Point mutations in a minibinder against a NAC domain-containing protein from Jatropha curcas

Target sequence: MANAPVLFAQNLPLGWRFAPTDQQLVGHYLKRKRHGDPIDGSDIIEVIKFCNYNPWDLAGLSKNKSTDKVWFFFYLREYRNNSGLAKRKAGNGYWKITGDPRSVTQEGSDEEIGTKRILVFHNPDATHWVMHEYEYTAELNSPIQVIATLCFMKLTA

Starting binder sequence: MVDEEEIRRAILILRAFGFELEPPDDPEEFDKENPDDLVRFARRLMNTYGWDEVLEALARLREKDEDEDEDEE

A model of the two together, with the target as the first chain:
């Protein structure tokens, strides 16, 4: 059952693409995943051991064709014990944060429901691989976040 | 025979869940659009998420459309 393909995404009508807004990613998809509810109608892939992958390997996990060079994943962000900073090494390189985190608000509201960060993959120099990392923060007291943070990733090449 | 109102509702449902229509680069692919496929996909979203969640998603989409109209000024 885990990692089962989303059959609806394979039957997407011609000309339609999965291109959600930040608010839809956080407020619907990430929130739903955090609550353990089913996700369908999308080609979001759950990635185990995110730090084991270079971005091109992540793109290769998608069975749905992506002519846009855009891919979507759920993953658990892990933290280093000695500093509390997120582990940013991945595959043969690392993800470098670019700029400050941005607030994601619920549509039609000033209420923050999450945050967005932009990262660029380096190996060892900056590459063209960009990650938009989202975190749902409206329910921060969940015990699920003790060791790692559930994140949503929009990967672009 | 799928009517125009059913097609319009299907479009809104897909957009509410983050799907967008982008015309293909090849004009011949544009002629291959199939409204039955669109309505069938929208029905699957309705069946998966249930009526209450679909209505909530449509309400969020309506708020987005109103903001876009105001931003044109």
């Amino acid at each position: 059952m885990a990692n089962a393909p989303v059959l609806f995404a394979q039957n997407l009508p011609l000309g339609w693409r999965f291109a959600p807004t930040d608010q839809q990613l956080v407020g619907h998809y990430l929130k739903r995943k955090r609550h353990g509810d089913p996700i369908d109608g999308s080609d979001i892939i759950e990635v185990i051991k995110f730090c084991n992958y270079n971005p091109w390997d992540l793109a290769g996990l998608s069975k749905n064709k992506s002519t846009d060079k855009v891919w979507f994943f759920f993953y658990l962000r892990e933290y280093r014990n000695n500093s509390g900073l997120a582990k940013r090494k991945a595959g043969n390189g690392y993800w470098k944060i670019t700029g400050d985190p941005r607030s994601v608000t619920q549509e039609g509201s000033d209420e923050e429901i999450g945050t967005k960060r932009i990262l660029v993959f380096h190996n060892p120099d900056a590459t063209h691989w960009v990650m938009h990392e989202y975190e749902y923060t409206a329910e921060l007291n969940s015990p699920i976040q003790v060791i790692a943070t559930l994140c949503f990733m929009k990967l672009t090449a | 025979m799928v009517d125009e109102e059913e097609i319009r509702r299907a479009i809104l449902i897909l957009r509410a869940f983050g799907f967008e229509l982008e015309p293909p680069d090849d004009p011949e692919e544009f002629d291959k659009e199939n409204p039955d496929d669109l309505v069938r996909f929208a029905r699957r979203l309705m069946n998966t998420y249930g009526w209450d969640e679909v209505l909530e998603a449509l309400a969020r989409l309506r708020e987005k459309d109103e903001d876009e109209d105001e931003d044109e000024e």

All structures and effects described here are computational predictions for the binding interface, not measurements.

1. The binder mutations R44Y and L45Y are together predicted to be highly unfavorable for binding. R44 lies against target F8, and L45 only grazes target G41. In the variant, Y44 rests on target D40 and Y45 hydrogen-bonds to the G41 backbone, while binder T48 loses its hydrogen bond to D40. Two bulky rings may fit poorly on this part of helix 2, though their effects cannot be separated. The starting sequence remains the working design.

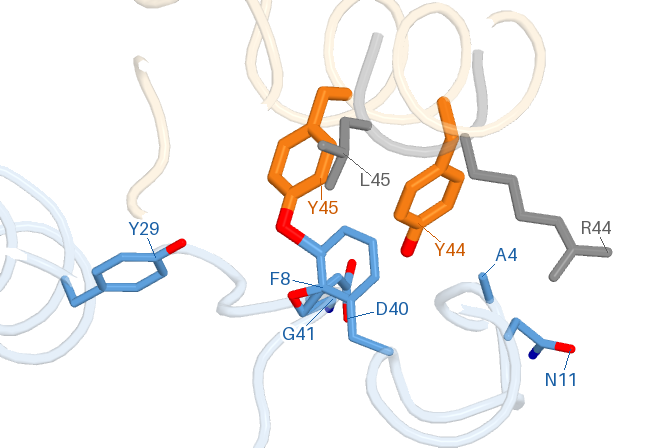
R44Y and L45Y near target F8, D40 and G41, with old side chains in gray, new ones in orange and target residues in blue. Throughout, dashed lines are the polar contacts of just the one model drawn; only those that persist from model to model count as bonds in the text.

2. In terms of predicted binding, E53A with L61F makes the binder far inferior to the working design. E53, in helix 3, forms a hydrogen bond to target H28 and a salt bridge to target R32, neither of which alanine can supply. L61 barely reaches target E107, F61 finds no lasting contact, and the binder shifts on the target. Losing the carboxylate is a plausible cause, but F61 may contribute.

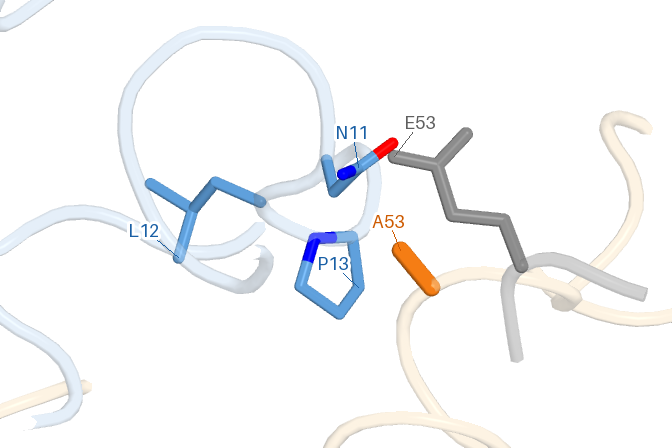
E53A, with the old binder superimposed on the new pose and target N11, L12 and P13 drawn.

3. In silico, G18I should sharply lower affinity for the target. Binder G18 sits in the loop between helix 1 and strand 1, where its backbone hydrogen-bonds to that of target A19. With isoleucine, no binding arrangement is predicted reliably. The turn probably needs the small size or backbone freedom of glycine, which a β-branched residue lacks.

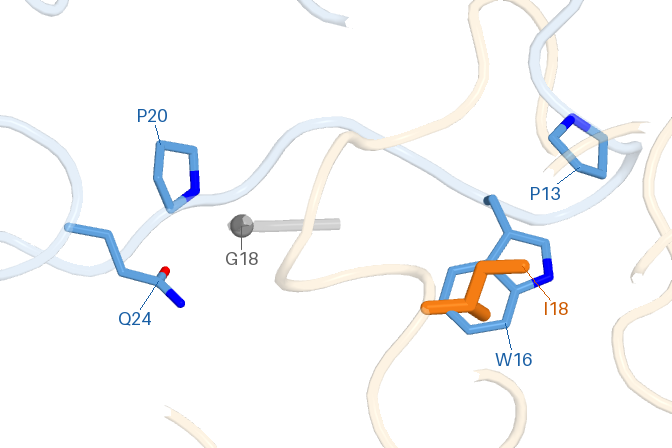
The G18I variant superimposed on the earlier pose, with target P13, W16, P20 and Q24.

4. Two conservative mutations in the binder, T48S and R60K, are expected to leave binding essentially as it is. Serine keeps the hydroxyl group and, like threonine, touches and hydrogen-bonds to target D40, so the methyl group appears dispensable. Both R60 and K60 only brush the target near E107. The pair is not adopted.

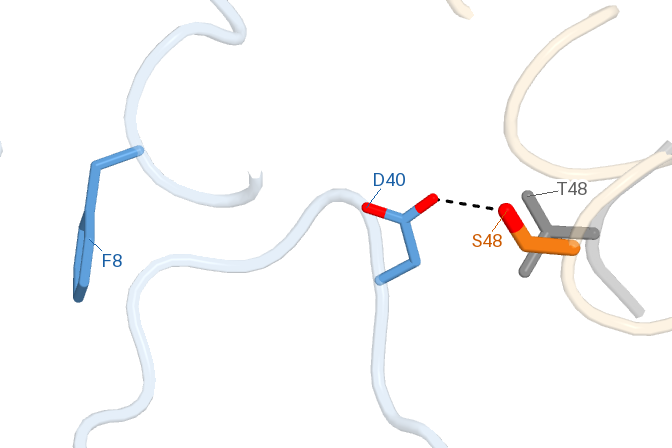
T48S beside target F8 and D40.

5. The modelled complex between the target and the L45D variant is less tight than that of the working design. L45 makes only glancing contact with target G41, and D45 has no stable partner. The binder repositions, gaining contacts such as W51 against target P13 but losing those of A16 with target Q24, L38 with target W16 and F41 with target N11. A carboxylate near the acidic target D40 may be unwelcome, or leucine may help support the binder's fold.

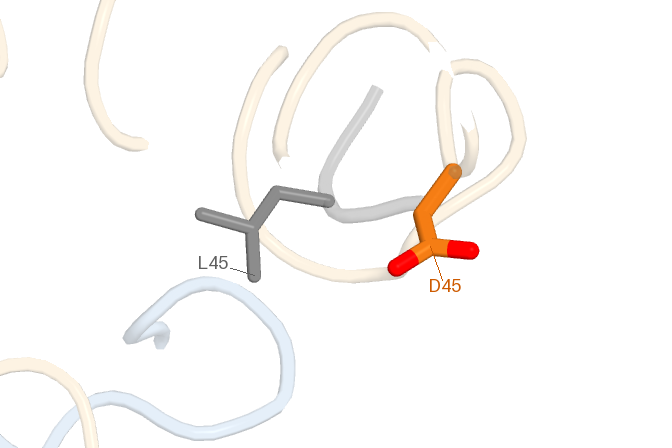
L45D, with the old binder superimposed on the new pose and no target residue near enough to draw.

6. D25I is predicted to be favorable for binding. Neither aspartate nor isoleucine at this binder loop position touches the target consistently, so direct contacts do not explain the gain. An indirect effect on the loop following strand 1, or the removal of a negative charge, is possible. This variant becomes the working design.

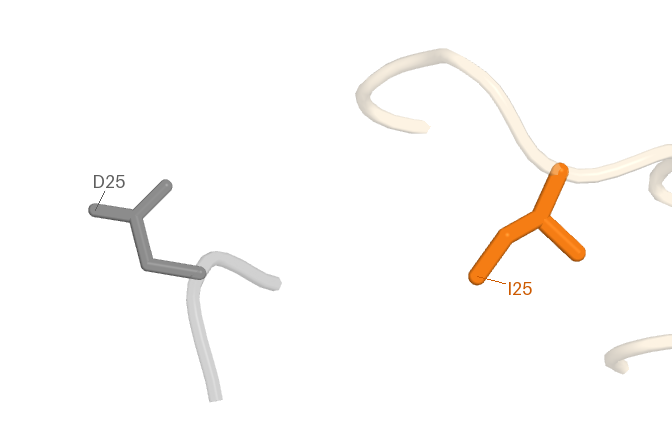
D25I, with the old binder superimposed on the new pose and no target residue within drawing range.

7. As a binder of the target, the R44H variant is presumably much inferior to the working design. In the D25I background, R44 forms a salt bridge with target D40 and hydrogen-bonds to the backbone of target F8 and Q10. Histidine, shorter and mostly uncharged, keeps none of this. Binder L14, F41 and T48 also lose contact with target P13, N11 and P38, respectively. The reach and charge of arginine both seem to matter.

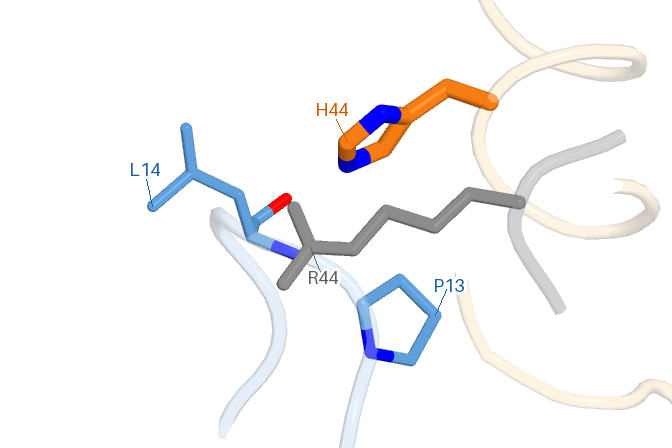
R44H, with the old binder superimposed on the new pose and target P13 and L14 drawn.

8. By computation, R15P should lower affinity. Proline retains both the packing on target W16 and the backbone hydrogen bond to target Q24, but binder L14 slips off target P13 and binder F19 off W16. Because proline has no amide hydrogen, it may distort the end of helix 1 and displace its neighbors.

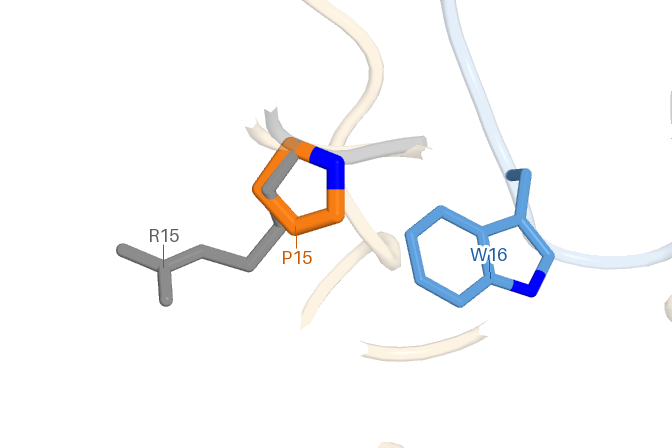
R15P next to target W16.

9. A polar substitution in binder helix 2, L38Q, is predicted to weaken binding severely. L38 lies against target P13 and W16, and with glutamine the complex can no longer be modelled with confidence. These rings offer a largely nonpolar surface, where an amide would probably give up water without finding compensating hydrogen bonds.

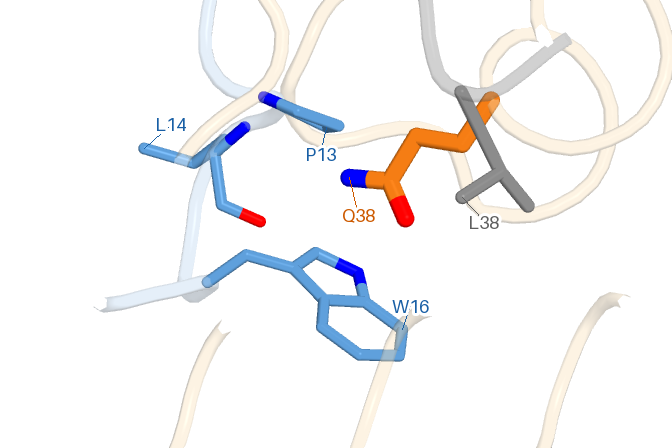
The L38Q variant superimposed on the earlier pose, with target P13, L14 and W16.

10. The variant carrying L14G and E22Q is expected to bind about as tightly as the working design. Glycine gives up most of the packing of binder L14 on target P13 and W16. Q22 preserves the backbone hydrogen bond to target G15 and rests on target R17. Elsewhere, binder I11 leaves W16 while binder F41 reaches it, and binder R44 gains hydrogen bonds to target N11 and S42. These rearrangements may offset the missing leucine. Neither mutation is kept.

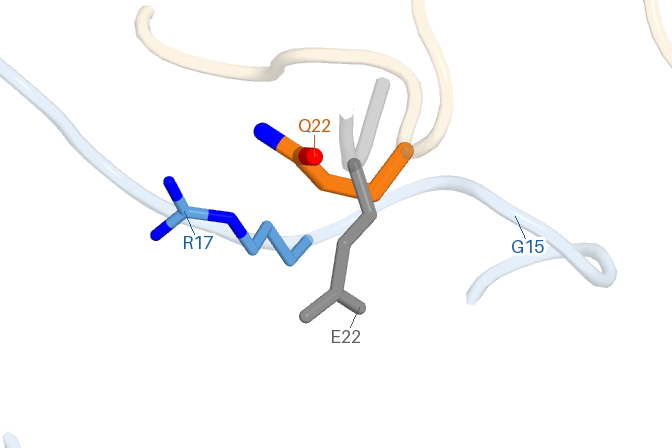
E22Q beside target G15 and R17.

11. P27G combined with R44F is computed to be unfavorable for binding. Binder loop position 27 has no persistent target contact before or after. F44 abandons the salt bridge to target D40 and the hydrogen bonds to the target backbone, and binder F19 and F41 lose contact with target G41. This agrees with R44H in suggesting that a ring cannot replace arginine, although greater loop flexibility could also play a part.

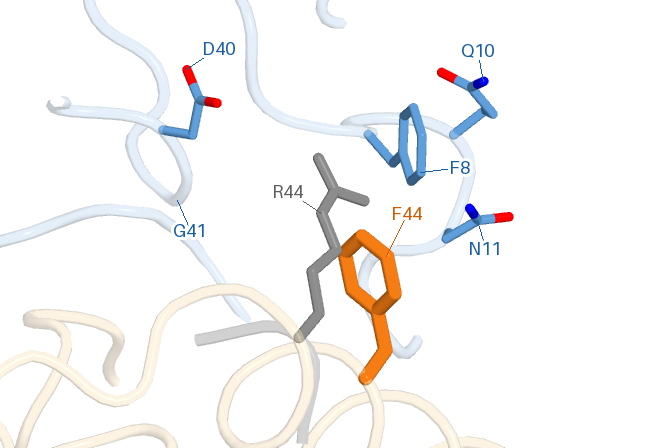
R44F among target F8, Q10, N11, D40 and G41.

12. For target binding, F19I presumably leaves the binder on par with the working design. In strand 1, F19 contacts target L12, W16, F18, G41 and S42. Isoleucine no longer reaches F18 or S42 but holds the others, and binder L45 gains contact with target D40. The site seems to need hydrophobic bulk more than an aromatic ring. F19 is retained.

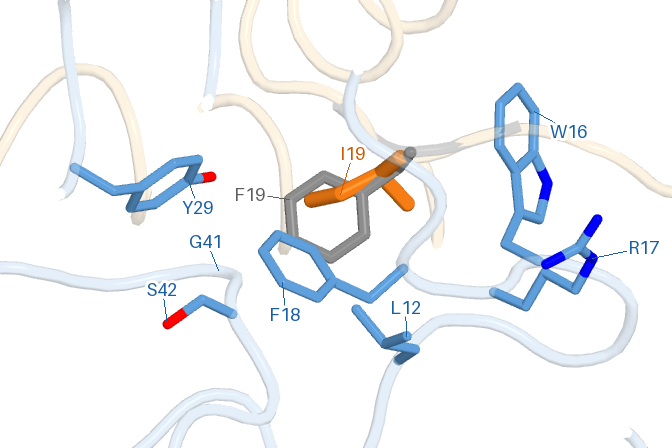
F19I among target L12, W16, F18, G41 and S42.

13. In silico, F17H together with F19H should greatly reduce affinity. Binder F17 leans on target H28 and hydrogen-bonds through its backbone to target Y29, while binder F19 occupies the hydrophobic site just described. The double variant yields no trustworthy placement on the target. Polar imidazoles probably suit these surfaces poorly, but the loss cannot be assigned to either one.

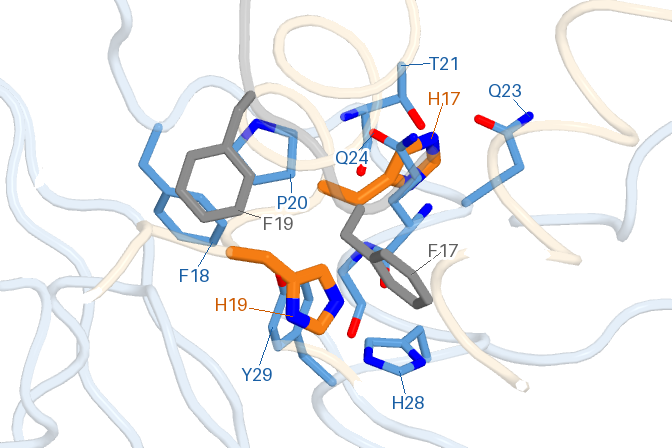
The F17H and F19H variant superimposed on the earlier pose, with target F18, Q24, H28 and Y29.

14. A pair of mutations in binder helices 2 and 3, D37Q and K64R, strengthens predicted binding. D37 hardly meets target P13, whereas the longer, neutral Q37 settles against it. R64 rests on target T21, as lysine did. Binder R44 gains a hydrogen bond to target S42, and L45 and T48 gain packing on target D40 and I39, while binder F19 and F41 leave target G41. Better coverage of P13 may help, but neither mutation is tested alone. Both join D25I in the working design.

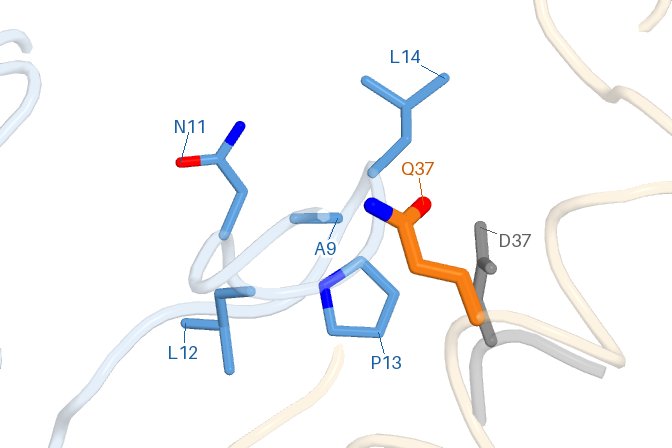
D37Q near target N11, L12, P13 and L14.

15. The complex with G18I, now made in the updated working design, is predicted to be far weaker. Binder G18 still pairs its backbone with target A19, and isoleucine again leaves the binder without a dependable position. The accumulated mutations apparently do not relax the constraint at this turn.

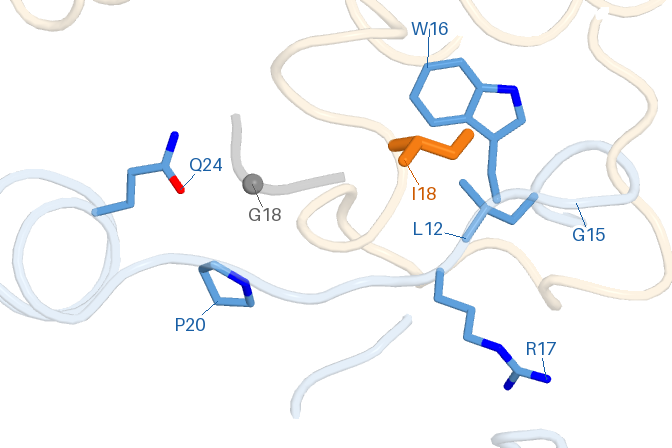
The G18I variant superimposed on the earlier pose, with target G15, W16, R17, P20 and Q24.

16. F17N is expected to be strongly unfavorable for binding. Asparagine keeps the backbone hydrogen bond to target Y29 and replaces ring packing on target H28 with a hydrogen bond. Among other adjustments, binder E20 loses contact with target A19, and binder L45 with target D40. A small polar group evidently does not make up for the broad nonpolar face of phenylalanine, a reading that also fits the variant containing F17H.

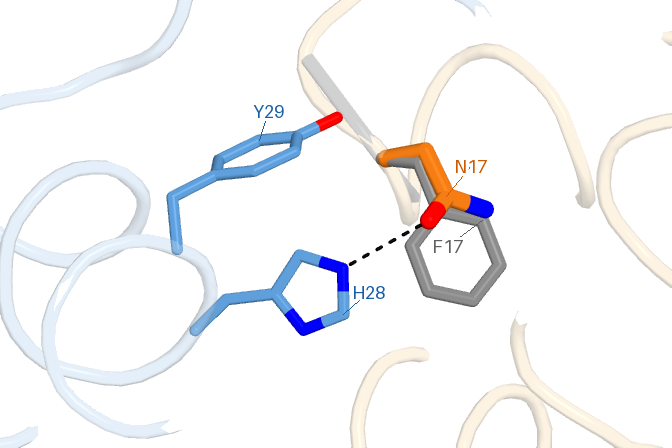
F17N beside target H28 and Y29.

17. In terms of modelled binding, N34Q makes the binder comparable to the working design. N34, in helix 2, scarcely touches target L14, whereas glutamine packs against it and hydrogen-bonds to its backbone. Binder T48 gains a hydrogen bond to target D40, but binder R44 loses its bond to target S42. The gains and the loss may cancel, and the mutation is not adopted.

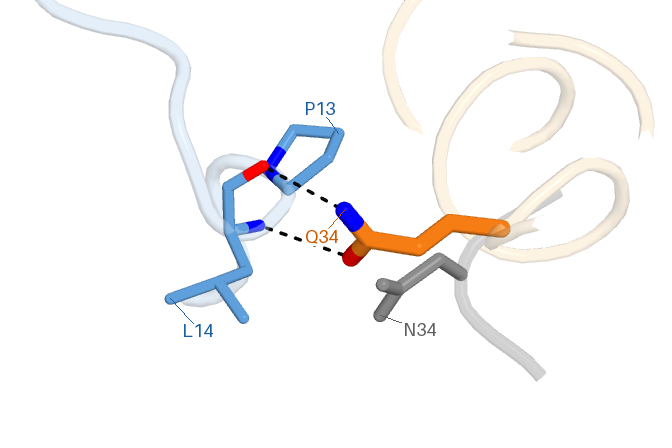
N34Q near target P13 and L14.

18. In silico, I11V should not appreciably alter affinity. Valine is shorter by a methylene group but still reaches target W16 from helix 1, and binder Q37 gains a hydrogen bond to the backbone of target L12. Either branched hydrophobic residue seems sufficient, and I11 stays.

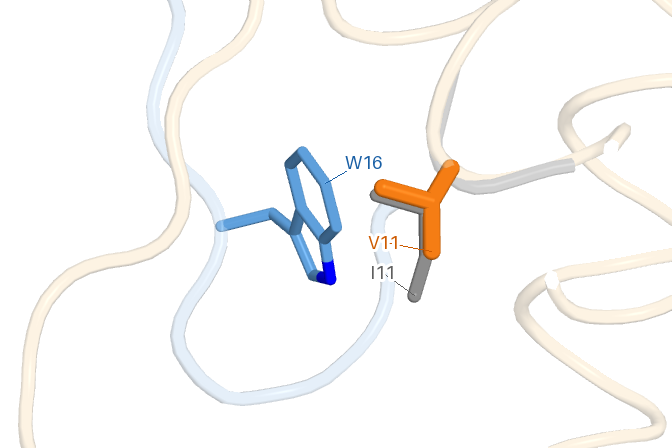
I11V against target W16.

The best design overall carries D25I, D37Q and K64R. It is predicted to bind far better than the starting binder, and its interface is modelled with confidence.

Final binder sequence: MVDEEEIRRAILILRAFGFELEPPIDPEEFDKENPDQLVRFARRLMNTYGWDEVLEALARLRERDEDEDEDEE

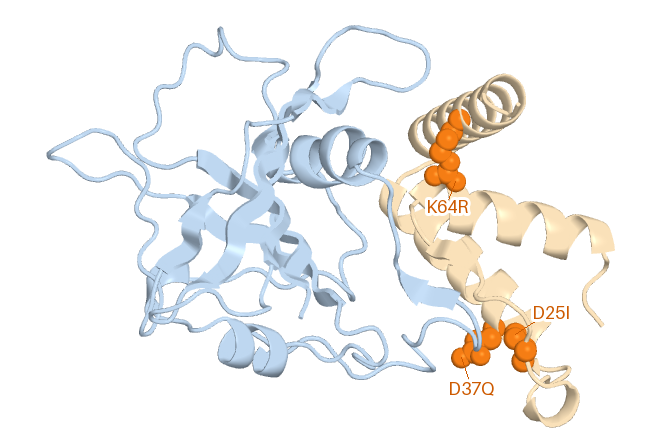
The final complex, with the target in pale blue, the binder in pale orange and side chains that differ from the start as orange spheres.

The predictions favor a binder that covers target L12, P13 and W16 with hydrophobic side chains, supplied here by I11, L14, F19, L21, L38 and F41. Some size can be spared, as with valine at binder position 11 or isoleucine at 19, but position 38 favors leucine over polar glutamine. Binder residues 18, 20 and 22 pair through their backbones with target A19, R17 and G15. The approach to this strand favors glycine at 18, no proline at 15, and phenylalanine at 17 against target H28.

Around this core, the predictions favor complementary charges: arginine at binder position 44 for target D40 and, less certainly, glutamate at 53 for target H28 and R32, which binder Y49 also contacts. Threonine or serine serves at 48. Rings at 44, aspartate at 45 and small or polar replacements at 17 are best avoided. Isoleucine at 25 is favored for reasons the contacts do not reveal, and glutamine at 37 with arginine at 64 is favored as a pair.